The starting design was a nanobody modelled against a YdbC family protein from Phascolarctobacterium. All structures and binding effects described here were computed, and none was measured.

Target sequence: MRIEFQLERRIGALSENPSGYTKELNVVVWDGKYTKYDLRTWNPNGKPGKGITLTKEELKKLHKLIGEEICQMGGRNNE

Starting nanobody: EVQLQASGGGLVQAGGSLRLSCAASGRISIIYAMAWFRQAPGKEREFVTAILWRTGKTSYTDSVKGRFTISRDNAKNTVYLEMNSLKPEDTAVYYCATTNKFVDLSSIKASEFTYWGQGTQVTVSS

A model of the two together, with the target as the first chain:
Amino acid sequence: MRIEFQLERRIGALSENPSGYTKELNVVVWDGKYTKYDLRTWNPNGKPGKGITLTKEELKKLHKLIGEEICQMGGRNNE
Amino acid sequence: EVQLQASGGGLVQAGGSLRLSCAASGRISIIYAMAWFRQAPGKEREFVTAILWRTGKTSYTDSVKGRFTISRDNAKNTVYLEMNSLKPEDTAVYYCATTNKFVDLSSIKASEFTYWGQGTQVTVSS
């Protein structure tokens, strides 16, 4: 049986370099069953590169951690 | 899920031009790529051109390079095919198609596309 990896919903791109490589956050579906959040690089022809999937709970925790880090960035810049 | 409406076909003399359009509706959030395929009478459906939805990067079969241009309008969820310098061998039914699979522009296959339009006839007379 072959595992299928498909787009369920586009969330957004974090970056695109001049060569056309992107870093993206999306919702993907594995085998038509397992919906996950996916943070991954993509080559210019659309082929998926390295990335990581996240559960909904992992995404929520990531949101909290990122918020705390960004807050520290703002504090360091208030000199 | 995704519905595609193709239009713009017709009869044109060799050397002429046509513009096809393909409007998508429904679950447009799942569109990863859109493509044009064509099928001449008695022949297999063949790849013509594709565009990745997120980046706008394009790919063309060799026989149409320099003559055909695919473009998109993200706001209207529509792709266009500008066909210039048309030849009798371009005569075919042209189909637009879309997929939520992560296709590779360097090796597009019709089996990778899930949602298909009805097709529009292009006839190029000599």

Numbering is sequential along each chain, and residues belong to the binder unless marked as the target's. All three binding loops met the target. In CDR1, R27 formed a salt bridge with target E8, while in CDR2, R54 paired with target E24. CDR3 made backbone hydrogen bonds from N100 to target strand residue L7 and from L105 to target loop residue N45. Between them, F102 rested on a largely hydrophobic patch formed by target F5, Q6, L7, V28 and W42.

## Candidate 1

R27Y+F102K+V103T reduced predicted binding. The changes removed the charge that paired with target E8 and put a charged lysine where a ring had covered the hydrophobic patch. Either could have been costly, but no reliable pose emerged to show the new contacts.

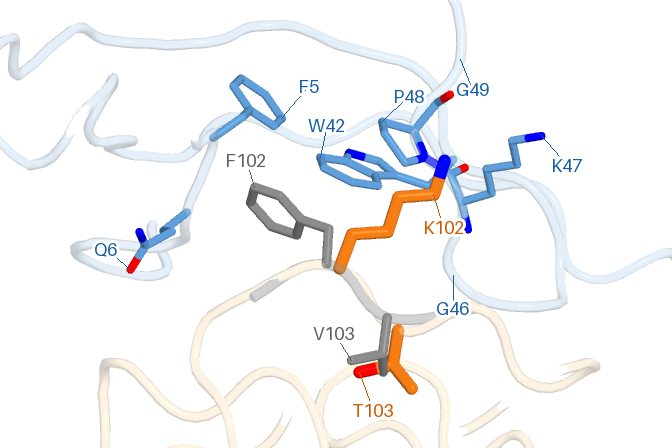
F102K and V103T are overlaid on the earlier pose near target F5, W42 and K47, with old side chains gray, new ones orange and target residues blue. These views use one predicted model apiece and draw its polar contacts as dashes; the discussion ignores those that don't recur across predictions.

## Candidate 2

With L105A, the modelled interaction got weaker. Leucine had lain against target N45, and the variant could not be placed with confidence. Alanine can make the same backbone hydrogen bond, so lost side-chain packing was the likelier cause.

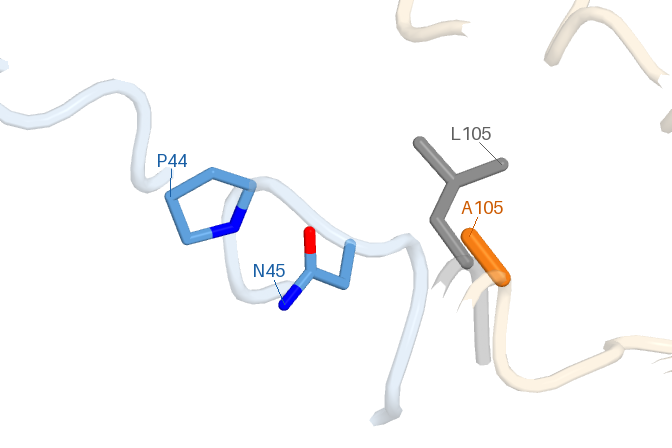
L105A is shown beside target P44 and N45.

## Candidate 3

I30Y+Y32I+S106Y was predicted to impair binding. I30 had touched target E8, Y32 had contacted target L7 and G46, and S106 had grazed target N45. Two new tyrosines may have crowded the interface, although the pose was too uncertain to tell.

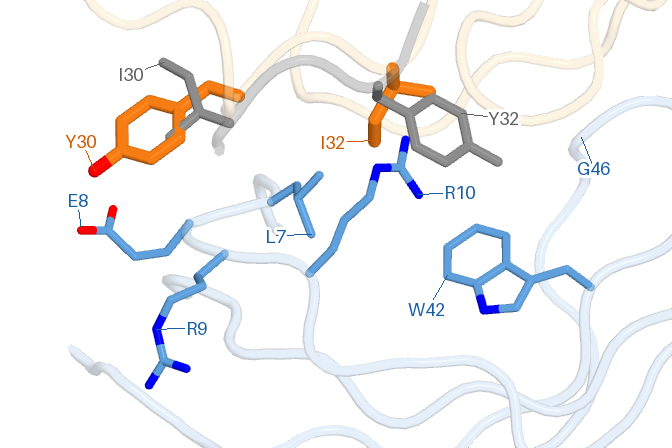
Y32I and I30Y appear with target L7, E8, R10 and G46.

## Candidate 4

W53E+R54L+F102I+V103Y was inferior by the score. It gave up the tryptophan against target R10, the arginine paired with target E24 and the ring on the hydrophobic patch. No dependable pose resulted, and these losses could not be separated.

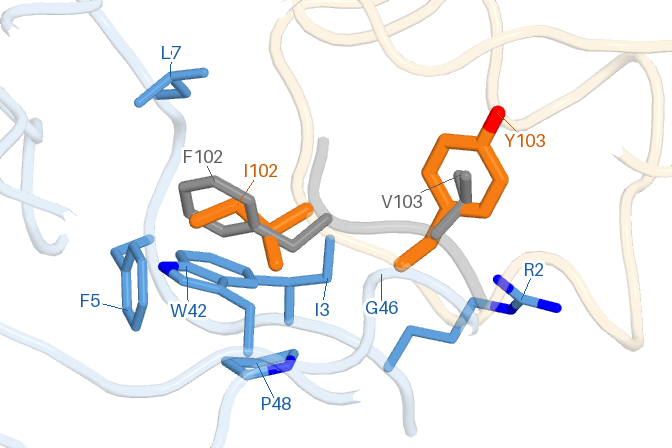
F102I and V103Y are shown near target F5, L7 and W42.

## Candidate 5

I30T+L52V+F102T+L105F left predicted binding essentially unchanged. The pose shifted, and T102 made a backbone hydrogen bond with target E8 instead of covering the patch. Positions 52 and 105 lost their hold on target N45. A different arrangement apparently compensated, but the starting design remained the running best.

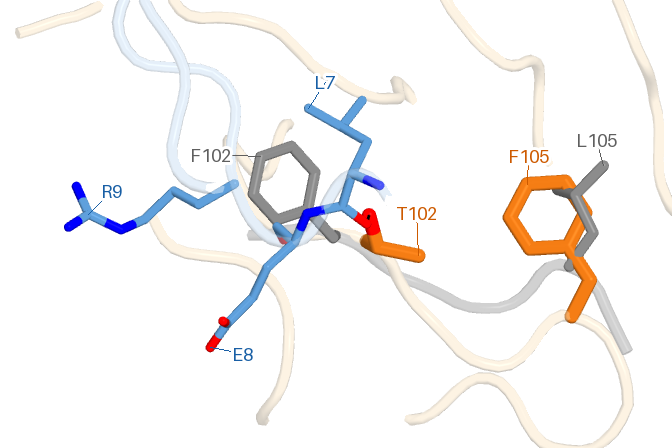
F102T and L105F are shown near target L7, E8 and R9, with the old binder overlaid on the new pose.

## Candidate 6

S29W+N100H+F102A weakened the modelled interaction. N100 had hydrogen-bonded to target Q6, and alanine could cover little of the surface that F102 had occupied. Both were plausible liabilities, though the variant's placement was unresolved.

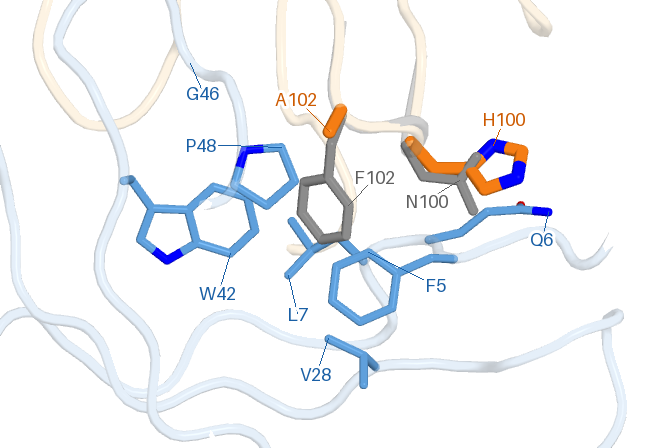
F102A and N100H are overlaid on the earlier pose beside target F5, Q6, L7 and W42.

## Candidate 7

Predicted binding was reduced by K57F+N100L+K101Y+F102N. Leucine lacked the amide of N100, which had sat against target Q6, while asparagine brought a polar group to the hydrophobic patch. This exchange may have suited neither site, but there was no trustworthy pose to confirm it.

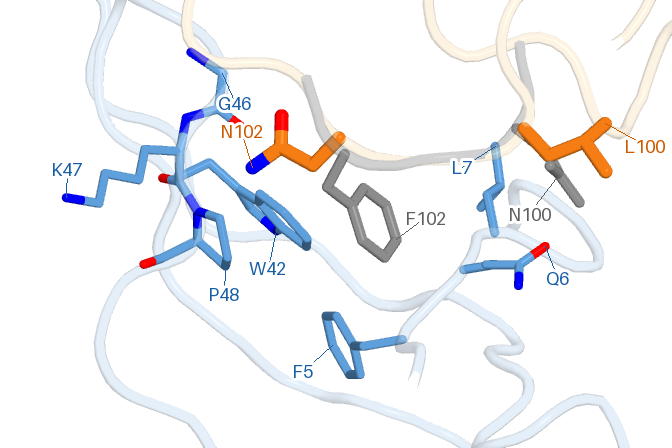
F102N and N100L are overlaid on the earlier pose near target Q6, L7 and W42.

## Candidate 8

S29N+F102H+D104S was predicted to impair binding. S29 and D104 had made only glancing contacts, so suspicion fell on histidine, a smaller and more polar ring than F102. The change was not isolated, and the new contacts remained uncertain.

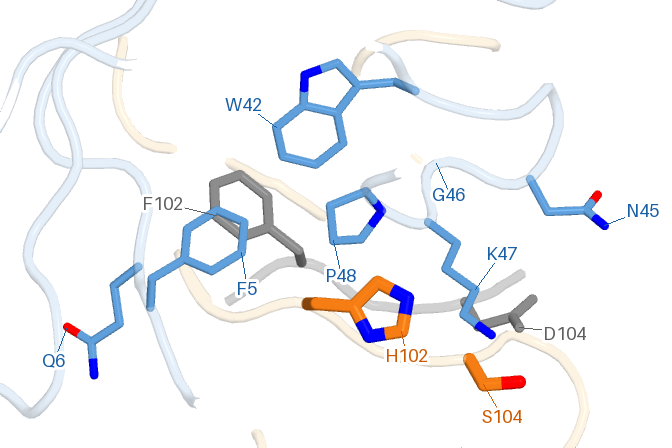
F102H and D104S appear with target F5, W42, N45 and K47.

## Candidate 9

F102I alone made the modelled interaction weaker, and the starting design still stood as the running best. Isoleucine kept the position hydrophobic, yet gave no convincing pose. The patch around target F5 and W42 therefore seemed to prefer a broad, flat ring to a smaller branched chain.

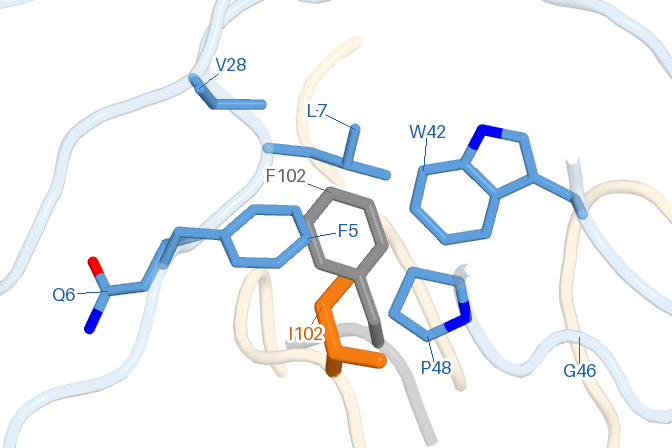
F102I is shown among target F5, L7, V28 and W42.

## Candidate 10

Y32V improved predicted binding and became part of the running best. Tyrosine had touched target L7 and G46 and hydrogen-bonded to the latter's backbone, whereas valine kept only the contact with target L7. The contacts alone did not explain the gain, though a compact nonpolar group may have fitted more easily.

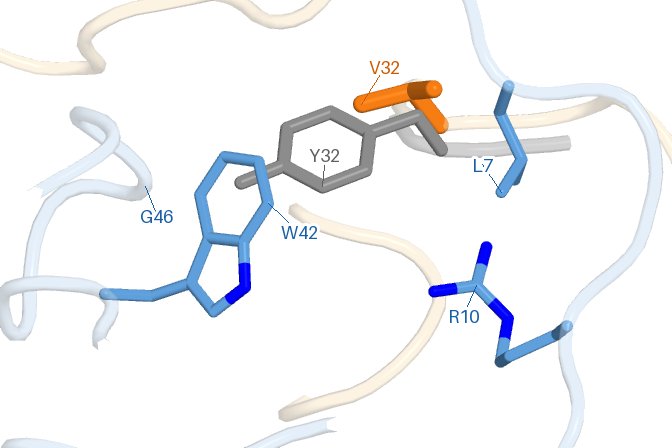
Y32V is shown with target L7, R10, W42 and G46.

## Candidate 11

With F102W+L105I+S106T, the modelled interaction got stronger, and all three changes were carried forward. Tryptophan retained contact with target F5 and W42 and exchanged target Q6, L7 and V28 for target R2, K47 and P48. It also formed hydrogen bonds with target R2 and I3. I105 preserved the backbone bond to target N45, against which T106 now sat more fully than serine had.

Elsewhere, R27 gained a hydrogen bond to the backbone of target E8, while some contacts with target Q6 and P44 disappeared. The larger ring plausibly helped by spanning strand and loop, but the gain belonged to the combination.

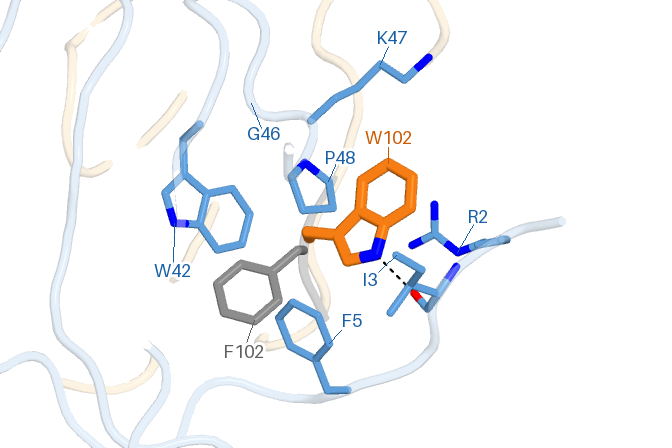
F102W appears with target R2, F5, W42, K47 and P48.

## Candidate 12

R27K+I30L+I105M greatly reduced predicted binding. R27 and I30 had engaged target E8, and I105 had held target N45. Although charge and hydrophobicity were conserved, no reliable pose remained, suggesting that side-chain shape or hydrogen-bond geometry mattered at one or more of these sites.

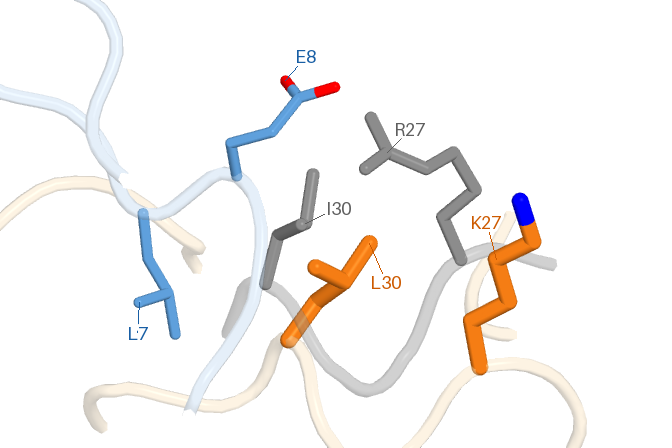
I30L and R27K are shown beside target L7 and E8.

## Candidate 13

After T114N, predicted binding was about the same, and the change was not kept. Neither threonine nor asparagine made a persistent contact with the target, consistent with the neutral result.

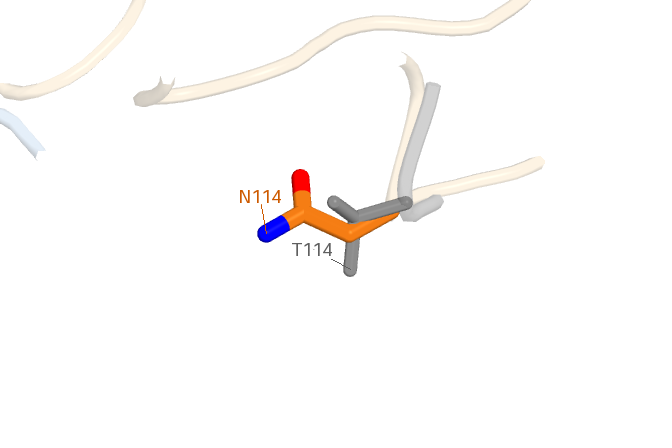
T114N is shown with no target residue near enough to draw.

## Candidate 14

S29G+R54K+I105V was inferior to the running best by the score. Lysine kept the salt bridge to target E24 and hydrogen-bonded to target T22, while valine kept the contacts with target N45. W102 stopped packing against target R2, but the largely preserved contacts offered little explanation. Glycine may have made CDR1 more flexible.

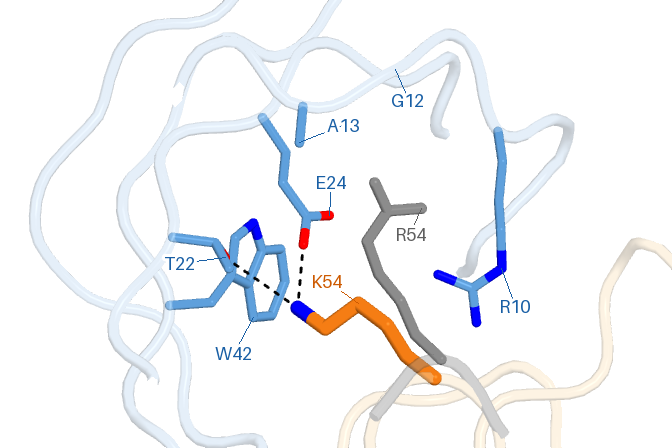
R54K appears near target R10, T22 and E24.

## Candidate 15

V32D was predicted to impair binding. Aspartate gained a salt bridge with target R10 but lost valine's contact with target L7. The new ion pair probably did not repay the lost packing and the cost of stripping water from a carboxylate.

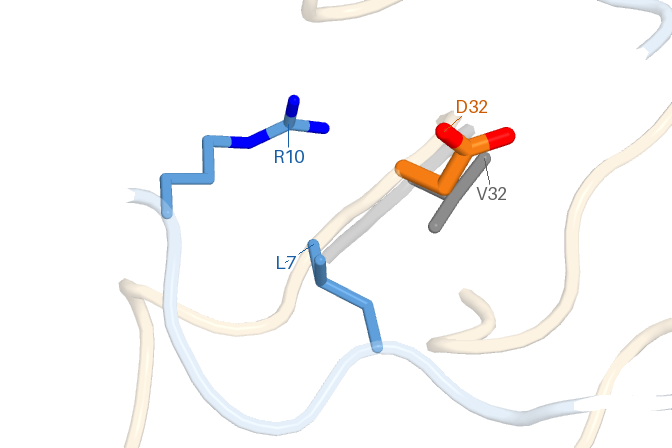
V32D is shown with target L7 and R10.

## Candidate 16

S29D+I108V+E112S+T114N strengthened the modelled interaction and gave a new running best. S29 had only brushed target R10, whereas D29 made a backbone hydrogen bond to it, and its negative charge may have suited that basic neighbour. N100 also gained packing against target L7.

The gain came despite the loss of a salt bridge between E112 and target R2 and of R54 packing against target E24. V108 made no lasting contact, and N114 merely grazed target Q6. D29 was a plausible contributor, but it was not tested alone.

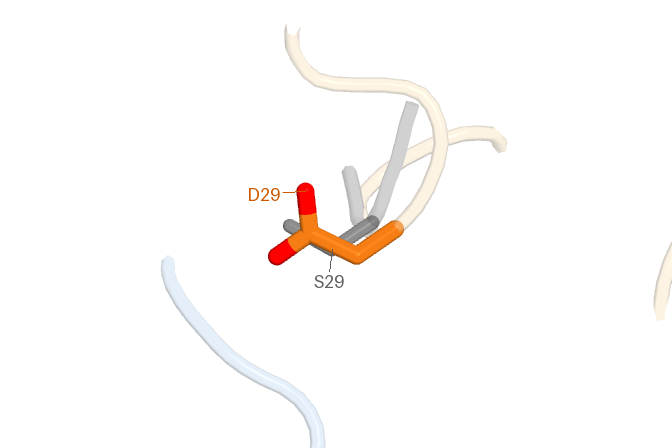
S29D is shown without any target residue in the view.

## Candidate 17

W102F+T106S+V108I, which restored three starting residues, made the modelled interaction much weaker. Phenylalanine returned to its original patch and gave up target K47 and P48, while serine scarcely reached target N45. D29 lost its bond to target R10, and N100 lost contacts with target L7. Together with candidate 11, this suggested that W102, T106 or both helped seat the wider interface.

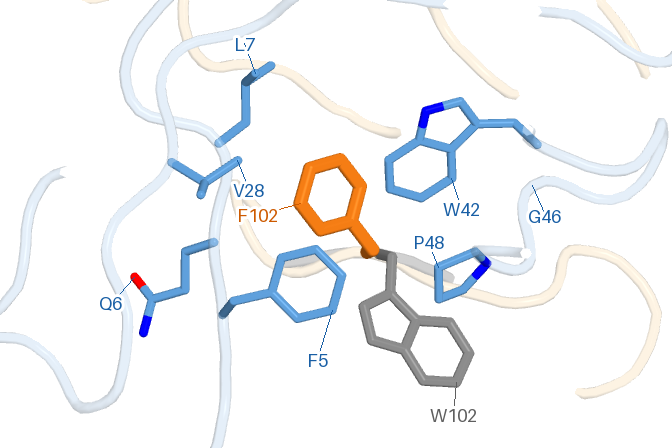
W102F appears among target F5, L7, W42 and P48.

## Candidate 18

Predicted binding was sharply reduced by R27K+I31L+L52F+I105L. The replaced residues had contacted target E8, R10 and N45, and the variant could not be positioned reliably. As in candidate 12, both R27 and I105 had been replaced, so neither could be blamed individually.

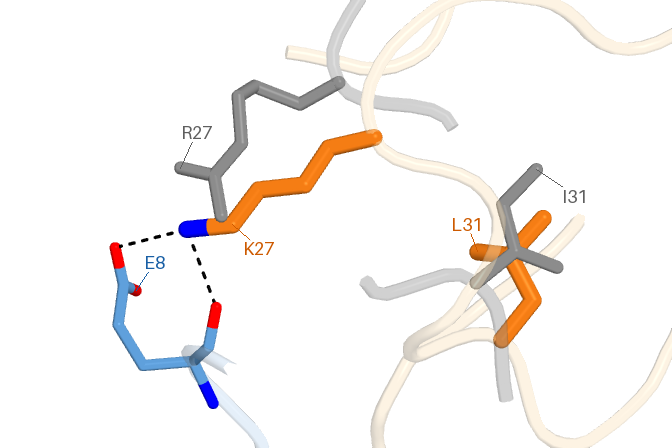
R27K and I31L are shown with target E8.

## The final design and its interface

Candidate 16 was the best overall, with predicted binding far stronger than at the start and an interface modelled with moderate confidence. It carried S29D+Y32V+F102W+L105I+S106T+I108V+E112S+T114N.

Final nanobody: EVQLQASGGGLVQAGGSLRLSCAASGRIDIIVAMAWFRQAPGKEREFVTAILWRTGKTSYTDSVKGRFTISRDNAKNTVYLEMNSLKPEDTAVYYCATTNKWVDITSVKASSFNYWGQGTQVTVSS

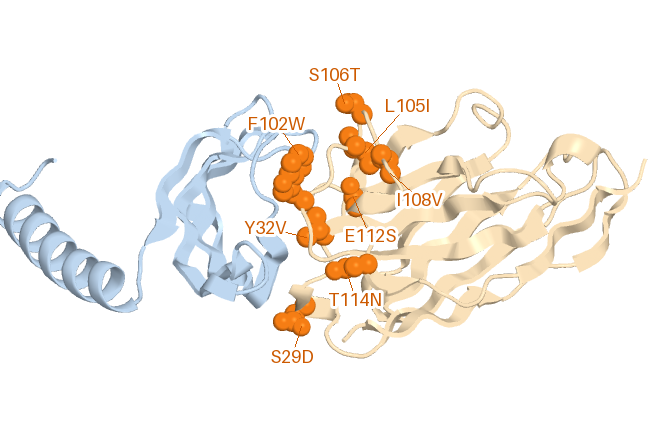
The final complex is shown with the target pale blue, the binder pale orange and side chains that differ from the start as orange spheres.

The predictions favored a large aromatic side chain at binder position 102, with tryptophan covering target F5, W42, K47 and P48. On either side, N100 and I105 made backbone hydrogen bonds to target L7 and N45, and the branched side chains of I105 and T106 lay against target N45. At position 32, single changes supported compact, nonpolar valine beside target L7. Polar contacts completed the preferred interface, pairing R27 with target E8, D29 with target R10 and R54 with target E24, although their separate contributions were not established.

In this pose, the predictions argued against smaller or polar residues at 102, alanine at 105 and aspartate at 32, even when the aspartate added a salt bridge. They also disfavored combined swaps involving R27 and I105, however conservative those looked.